Amino acid changes in a minibinder against a Clostridium thioredoxin family protein

The starting design was a helical minibinder of 87 residues, modelled with its fourth helix lying against a thioredoxin family protein from Clostridium.

Target sequence: MIKVSVIESIKNLIQDNKLVLLYIYSRQCSVCHALLPKIKFLLKKYPEIKLKVISIDDCTEVAGEFSIFTVPTVMLYINGKEYIRRARFISIEELDKSIERYYKIMFG

Starting binder sequence: SRAMRLARTYIKLAAEYLKIMIEGKKQKSKKSKKLYKYYDSKYMKTLLKFKKAAKNGDEEEFKKIIEEVEDEELKKLLEVALFAAKQ

A model of the two together, with the target as the first chain:
């Protein structure tokens, strides 16, 4: 029996870390599987960002809790608050520009 | 000093955004010149408020000024800058 729900675990991660990137996907989403390595490569530029990869298939409550309407969805949390949300057609270049702006403020 | 860096960050961000908005409107008619003066005056008052709050270390006044910022992207950047300064 699991004592801590998947949702509670995600919320704790968001609260306990300065920068958290949530990546929400489904197992049937081939685009999601192709995009994930690109996200991981991008984040090598941003070592302070914690990546959390979540399959909607493993916890359907994630959709309601985080207002997920399609996959893939990427969200950046800073100090427990959502600052970036991109969904469906995610440009790595545009995501990089958005992340860089906040990261520079946080870390110079 | 953190207060000094915070003040410079807020002033730099607001001034750069203001410059872009003003320069983007410089090439228009007399109406554009009137809007340019309005935007410049408005953001100057905001920048002075940030400078005073930073010198006093008044976090609550910073939060209040940030809430008054109309540009949502600038507001978000300033929120993160305040958080960073508190670290």
């Amino acid at each position: 029996m699991i004592k801590v729900s998947v949702i509670e675990s995600i919320k704790n991660l968001i609260q306990d870390n300065k920068l958290v990137l949530l990546y929400i996907y489904s197992r049937q989403c081939s685009v999601c599987h192709a995009l994930l390595p690109k996200i991981k490569f991008l984040l090598k530029k941003y070592p302070e960002i914690k990546l959390k990869v979540i399959s909607i298939d493993d916890c359907t409550e994630v959709a309601g809790e985080f207002s997920i309407f399609t996959v893939p969805t990427v969200m950046l949390y800073i100090n427990g608050k959502e600052y970036i949300r991109r969904a469906r057609f995610i440009s790595i270049e545009e995501l990089d520009k958005s992340i860089e702006r906040y990261y520079k403020i946080m870390f110079g | 000093s953190r207060a000094m860096r915070l003040a410079r960050t807020y002033i730099k961000l607001a001034a750069e955004y203001l410059k872009i908005m003003i320069e983007g409107k410089k090439q228009k008619s007399k109406k554009s010149k009137k809007l340019y003066k309005y935007y410049d005056s408005k953001y100057m008052k905001t920048l002075l408020k940030f400078k005073k709050a930073a010198k006093n270390g008044d976090e609550e006044e910073f939060k209040k000024i940030i809430e008054e910022v109309e540009d949502e992207e600038l507001k978000k950047l300033l929120e993160v800058a305040l958080f960073a300064a508190k670290q």

Binder residues Leu77, Val80, Phe83 and Ala84 covered a largely hydrophobic target patch, formed mainly by Tyr102, Ile105 and Met106 on a helix and the strand residues Ile78 and Tyr83. Binder Lys76 lay against both tyrosines, while binder Glu73 and Glu79 formed salt bridges with target Arg101 and Lys81, respectively. All structures and effects on binding described here were predicted computationally, not measured. Each mutant was compared with the parent sequence, meaning the best design up to that point.

1. In K30Q+L48S+A84V, binder Lys30 and Leu48 on helix 2 had made no steady target contact, whereas Ala84 had rested on target Ile105 and Met106. Predicted affinity fell. The mutant could not be placed reliably on the target; valine may have been too bulky at position 84, or losing Leu48 may have weakened the fold.

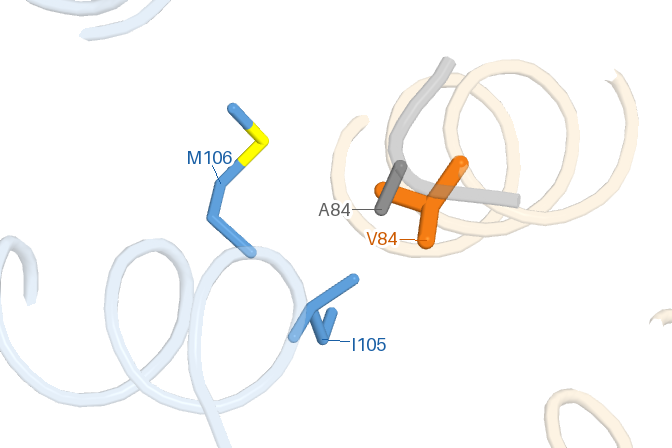
A84V beside target Ile105 and Met106, with the old side chain gray, the new one orange and target residues blue. The close-ups each come from a single predicted structure, whose polar contacts are dashed; the discussion ignores those that don't recur across predictions.

2. L77M+V80M+F83Q altered the middle of helix 4. Binder Leu77 had touched target Tyr102 and Ile105, Val80 all five residues of the patch, and Phe83 target Asn79 and Met106. Predicted affinity was far lower. No dependable complex emerged, perhaps because flexible methionines and a polar glutamine matched the patch poorly.

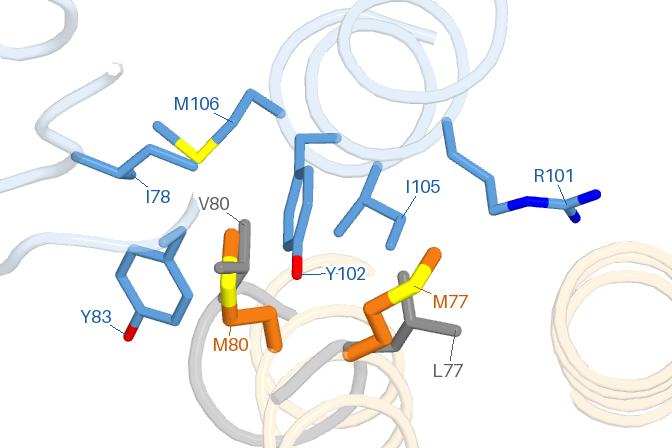
V80M and L77M with target Tyr83, Tyr102, Ile105 and Met106.

3. K76S+V80P+F83Y replaced the binder lysine lying on target Tyr83 and Tyr102, the central valine, and the phenylalanine beside target Met106. A large predicted loss followed, and the binding arrangement became uncertain. Proline lacks the backbone hydrogen bond donor that a helix needs and probably distorted helix 4.

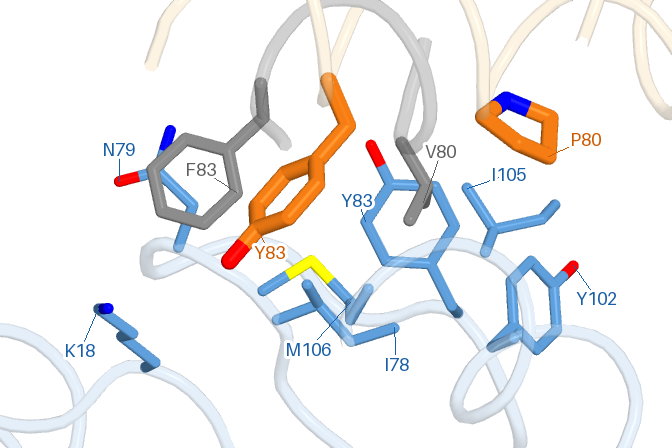
V80P and F83Y overlaid on the parent complex, near target Ile78, Asn79, Tyr83 and Met106.

4. K76V+L77Y changed two binder neighbors that had shared contact with target Tyr102. The pair was predicted to diminish binding greatly. New contacts could not be assigned, but valine is a poor helix former, and tyrosine may have been too large for the leucine site.

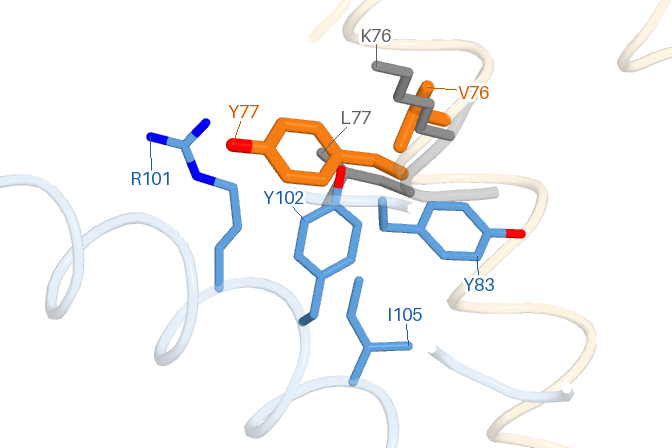
L77Y and K76V overlaid on the parent complex, near target Tyr83, Tyr102 and Ile105.

5. In E79V+V80Y+Q87W, binder Glu79 had paired with target Lys81 and hydrogen-bonded to target Tyr83, Val80 had sat at the center of the patch, and the terminal Gln87 had grazed target Lys18. Predicted affinity fell steeply, leaving no credible placement. Removal of the salt bridge and crowding at position 80 were both plausible causes.

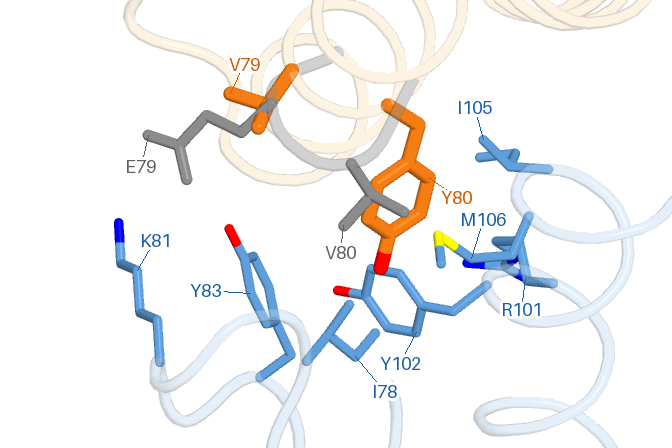
V80Y and E79V overlaid on the parent complex, near target Lys81, Tyr83 and Tyr102.

6. L77W+F83L enlarged the binder residue against target Tyr102 and Ile105 and shrank the one against target Asn79 and Met106. This mutant had lower predicted affinity. Its position on the target was unresolved, possibly because the broad tryptophan ring kept the helix from seating.

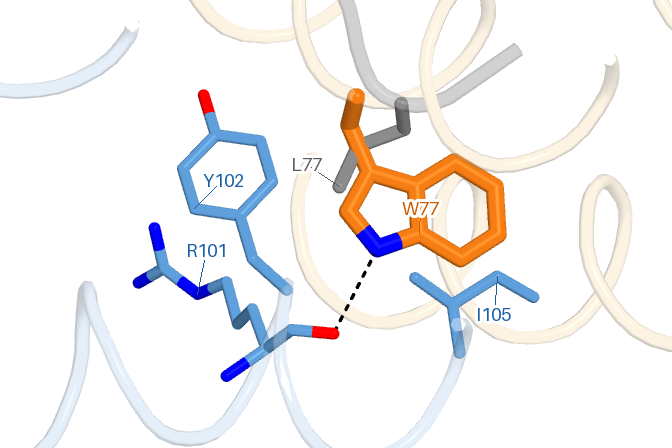
L77W beside target Arg101, Tyr102 and Ile105.

7. L77I+F83H changed the same binder positions, which had covered target Ile105 and Met106, respectively. The predicted loss was large, with no trustworthy model of the interface. Isoleucine branches nearer the backbone than leucine, and histidine is more polar than phenylalanine; either might have spoiled the packing.

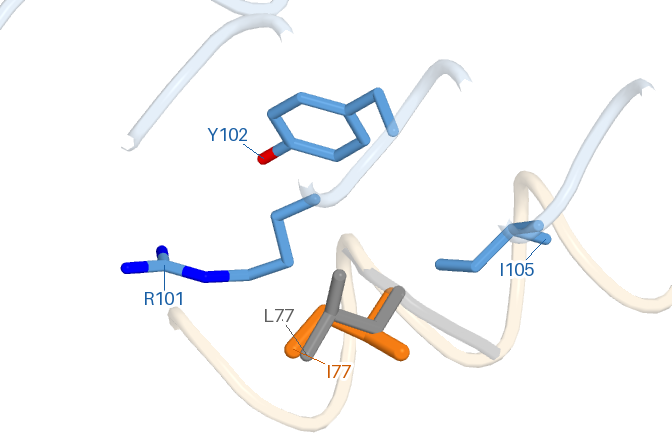
L77I beside target Arg101, Tyr102 and Ile105.

8. L77I+E79M replaced the binder leucine on target Tyr102 and Ile105 and the glutamate linked to target Lys81 and Tyr83. Predicted affinity again fell sharply, and the contacts were indeterminate. Methionine cannot form a salt bridge, although L77I, shared with the previous mutant, was also suspect.

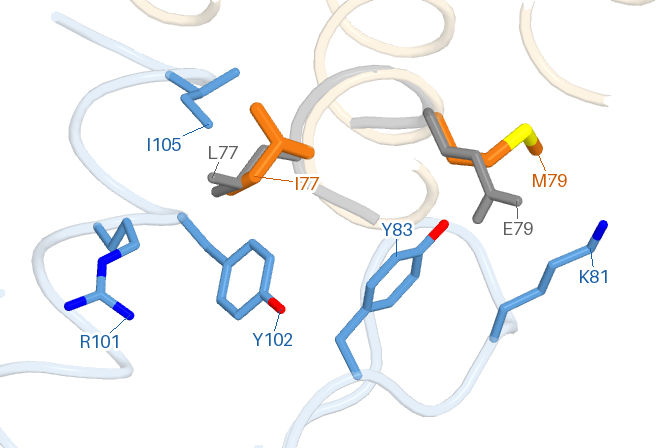
L77I and E79M with target Lys81, Tyr83, Tyr102 and Ile105.

9. L18K+I20L changed two residues of binder helix 1, neither in steady contact with the target. Predicted affinity rose, and this mutant became the parent sequence. Binder Lys18 stayed clear of the target and Leu20 only brushed target Arg101, but binder Lys12 and Glu16 now met target Ile105, with Lys12 also hydrogen-bonding to its backbone. The changes apparently helped helix 1 settle in as a second binding surface.

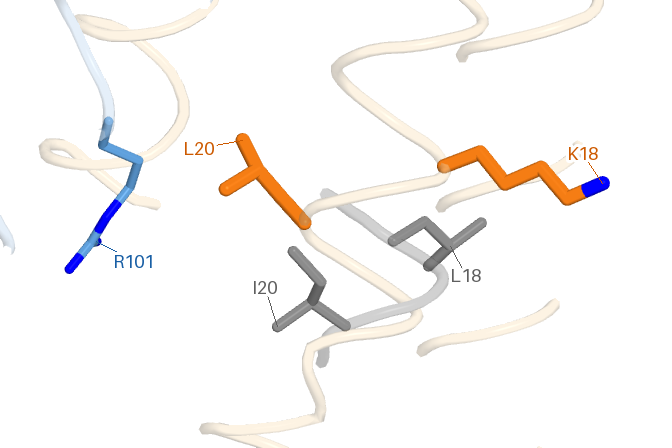
I20L and L18K with target Arg101, the old binder overlaid on the mutant complex.

10. K76Y+V80F put aromatic rings where the binder lysine had touched target Tyr83 and Tyr102 and the valine had occupied the patch center. Predicted affinity was much lower, and no reliable arrangement was found. Since phenylalanine is hydrophobic, any fault at position 80 probably lay in size or shape.

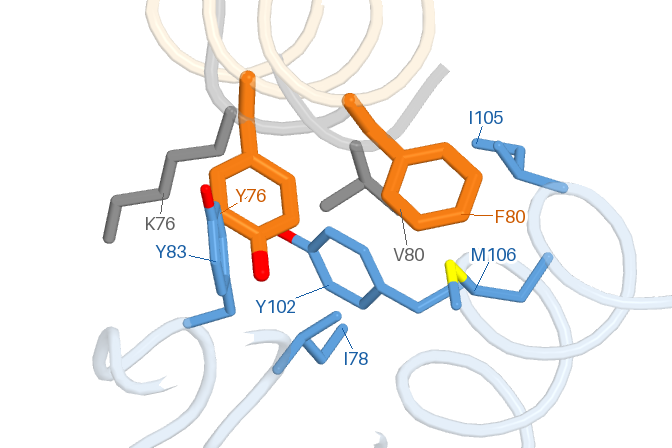
V80F and K76Y overlaid on the parent complex, near target Tyr83, Tyr102 and Met106.

11. L35K+Y43N replaced two residues of binder helix 2 that lay outside the interface. The result was a predicted gain, and both changes entered the parent sequence. Neither new residue engaged the target, suggesting an indirect effect on how the helices sat. Binder Glu23 took over from Glu73 as the salt bridge partner of target Arg101, while binder Glu16 and Phe83 reached target Lys104 and Ile78, respectively. Target Ile105 lost its hydrogen bond from binder Lys12 and its contact with binder Ala84.

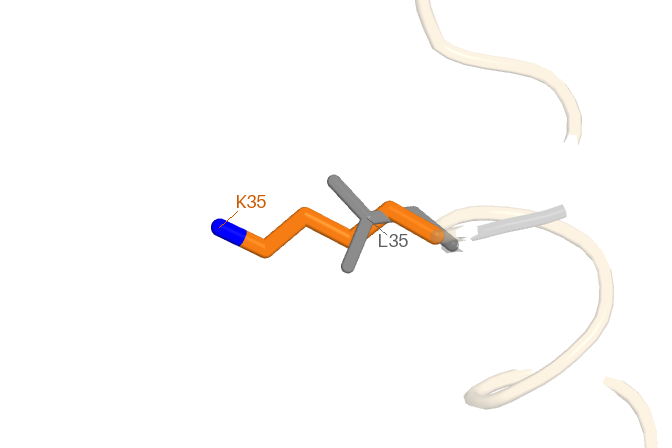
L35K, the old binder overlaid on the mutant complex, with no target residue close enough to draw.

12. In K19L+L20E+Q87R, binder Lys19 had been near the like-charged target Lys104, Leu20 had leaned on target Arg101, and Gln87 had hydrogen-bonded to target Lys18. Predicted affinity fell greatly. Binder Glu20 and Glu73 both formed salt bridges with target Arg101, but binder Lys12 and Glu16 lost their packing against target Ile105. Binder Arg87 reached target Met106 and Phe107 while bringing positive charge near target Lys18. That repulsion and the lost packing may have outweighed the new contacts.

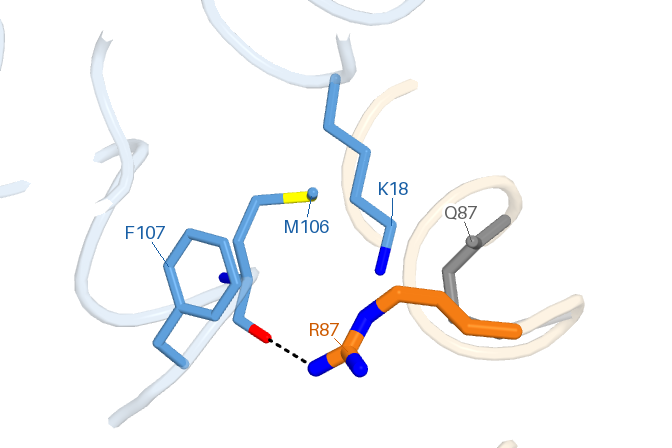
Q87R beside target Lys18, Met106 and Phe107.

13. K76G+F83N removed the binder side chain on target Tyr83 and Tyr102 and the ring that by then touched target Lys18, Ile78, Asn79 and Met106. These changes were predicted to diminish binding. Both replacements made only glancing contacts, and binder Ala84 parted from target Met106, so less nonpolar surface was probably buried.

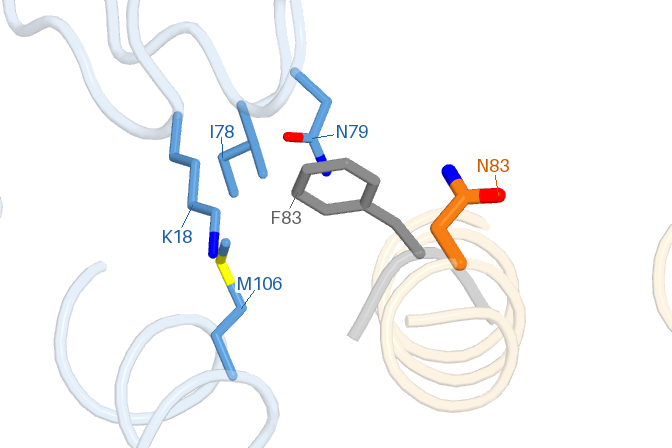
F83N beside target Lys18, Ile78, Asn79 and Met106.

14. V80Y+Q87D changed the binder's central valine and the glutamine bonded to target Lys18. There was a large predicted loss, with no well-defined complex. Aspartate could in principle pair with that lysine, so crowding by tyrosine seemed the likelier cause.

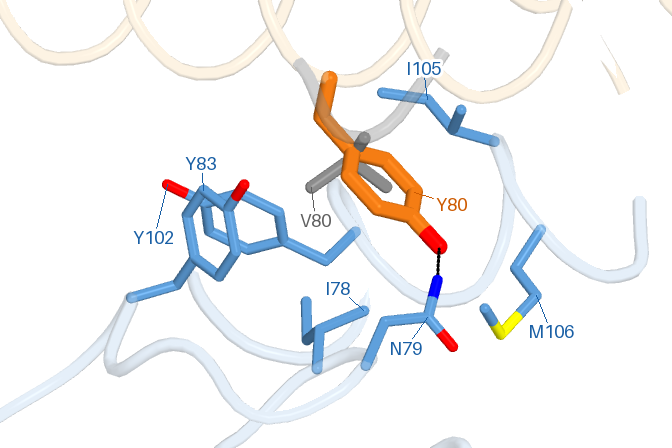
V80Y among target Ile78, Tyr83, Tyr102, Ile105 and Met106.

15. K76T+E79D+F83H altered binder residues whose target partners had included Tyr102, Lys81 and Met106, respectively. Predicted affinity came out far lower. The mutant's placement was doubtful; the shorter threonine and aspartate may have fallen short of their partners, and histidine may have been too polar.

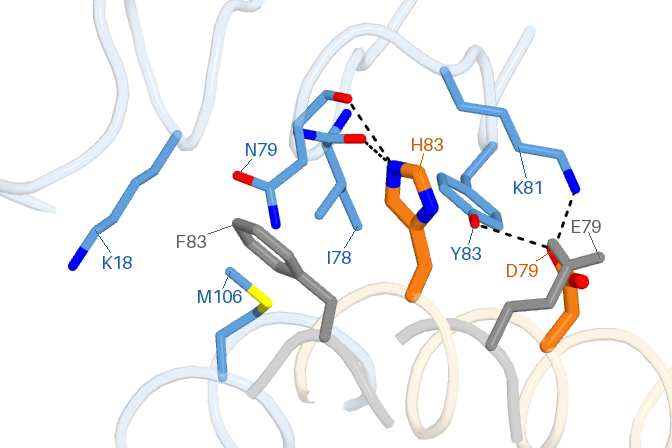
F83H and E79D with target Asn79, Lys81, Tyr83 and Met106.

16. In T9I+L13F+K76M, binder Thr9 and Leu13 had skimmed target Ile105, and Lys76 had spanned target Tyr83 and Tyr102. Predicted affinity fell. The larger helix 1 residues still only skimmed target Ile105, although binder Ala84 regained contact with it. Binder Met76 kept target Tyr83 but lost Tyr102, which may have contributed to the decline.

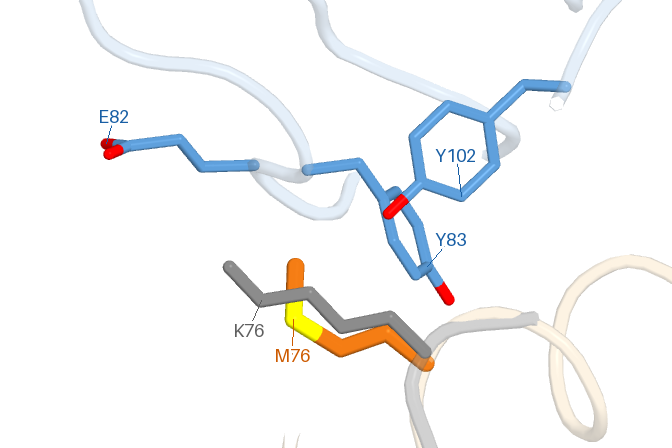
K76M beside target Glu82, Tyr83 and Tyr102.

17. K12R+F62V+F83I changed binder Lys12, which had lain on target Ile105; Phe62, outside the interface on helix 3; and Phe83, which had touched target Lys18, Ile78, Asn79 and Met106. The combination was predicted to boost binding and became the parent sequence. Binder Arg12 kept the packing and hydrogen-bonded to the backbone of target Lys104 and Ile105, while Ile83 retained target Asn79 and Met106. Arginine offers several donors for the free carbonyls at the end of a helix, a plausible source of the gain, though its effect was not isolated.

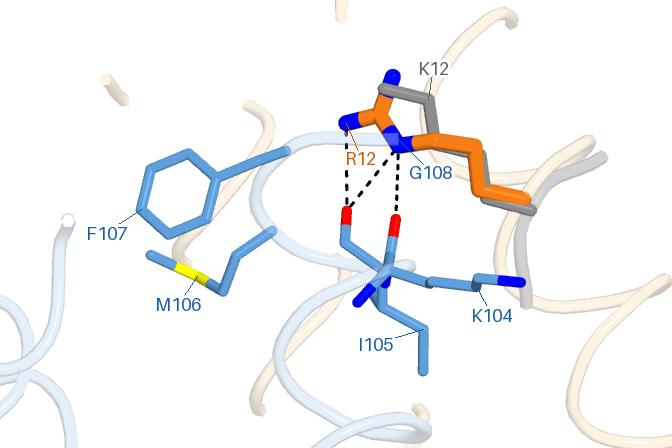
K12R beside the target segment from Lys104 to Gly108.

18. In E16Q+I22E+V69T, binder Glu16 had rested against target Arg101, Lys104 and Ile105, whereas Ile22 on helix 1 and the loop residue Val69 had no lasting target partners. Predicted affinity was higher, and all three changes passed into the parent sequence. Binder Gln16 kept the same neighbors, Glu22 and Thr69 remained outside the interface, and Ala84 returned to target Ile105. These small differences did not clearly explain the gain.

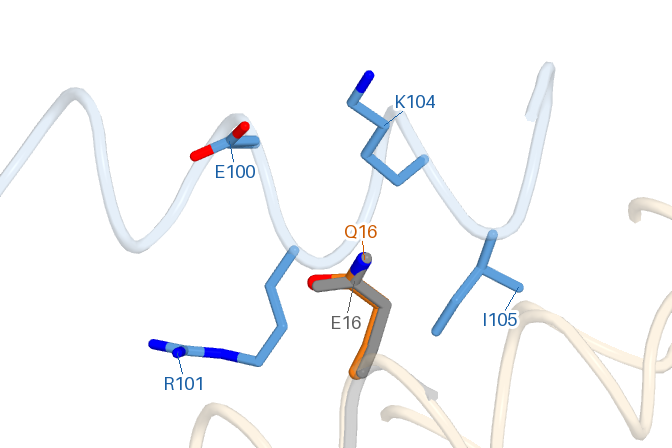
E16Q beside target Glu100, Arg101, Lys104 and Ile105.

19. S32G+Y38K+Y39K replaced three residues of binder helix 2 that had not engaged the target. Predicted affinity was essentially unchanged, so the parent sequence was kept. The new residues also lay outside the interface, probably explaining the tolerance, although binder Ala84 slipped from target Ile105.

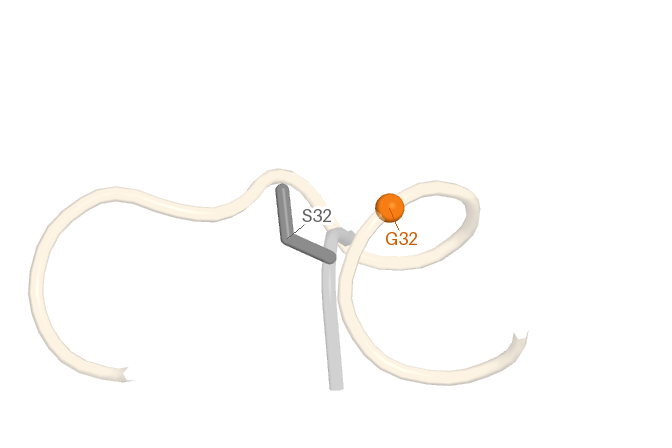
S32G, with no target residue close enough to draw.

The best design was mutant 18, whose predicted affinity was far higher than that of the starting design. It carried K12R+E16Q+L18K+I20L+I22E+L35K+Y43N+F62V+V69T+F83I, and its confidently modelled interface used both helix 1 and helix 4.

Final binder sequence: SRAMRLARTYIRLAAQYKKLMEEGKKQKSKKSKKKYKYYDSKNMKTLLKFKKAAKNGDEEEVKKIIEETEDEELKKLLEVALIAAKQ

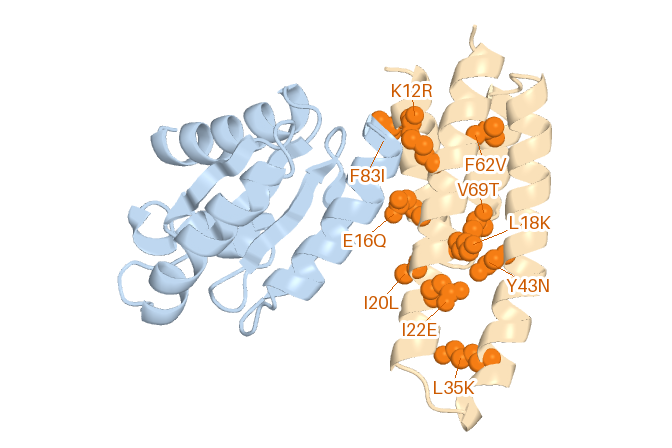
The final complex, with the target pale blue, the binder pale orange and side chains that differ from the start as orange spheres.

Against this target, the predictions favored compact hydrophobic side chains on binder helix 4: Leu77, Val80 and Ala84 over target Tyr102, Ile105 and Met106, with a nonpolar residue such as isoleucine or phenylalanine at binder position 83. Alongside these, they favored the long Lys76 across the two target tyrosines and Glu79 reaching target Lys81 and Tyr83. On binder helix 1, the preferred design offered hydrogen bonds from Arg12 to the end of the target helix, packing by Gln16 and Leu20 against target Arg101, and salt bridges from Lys19 and Glu23 to target Glu100 and Arg101, respectively. Polar replacements outside the interface also accompanied several predicted gains.

The predictions disfavored every mutant that altered binder position 76, 77, 79 or 80, although none of these was changed alone. The likeliest features to avoid were larger side chains or proline at position 80, rings or altered branching at 77, a shortened or missing acid at 79, polar residues at 83, and positive charge beside target Lys18.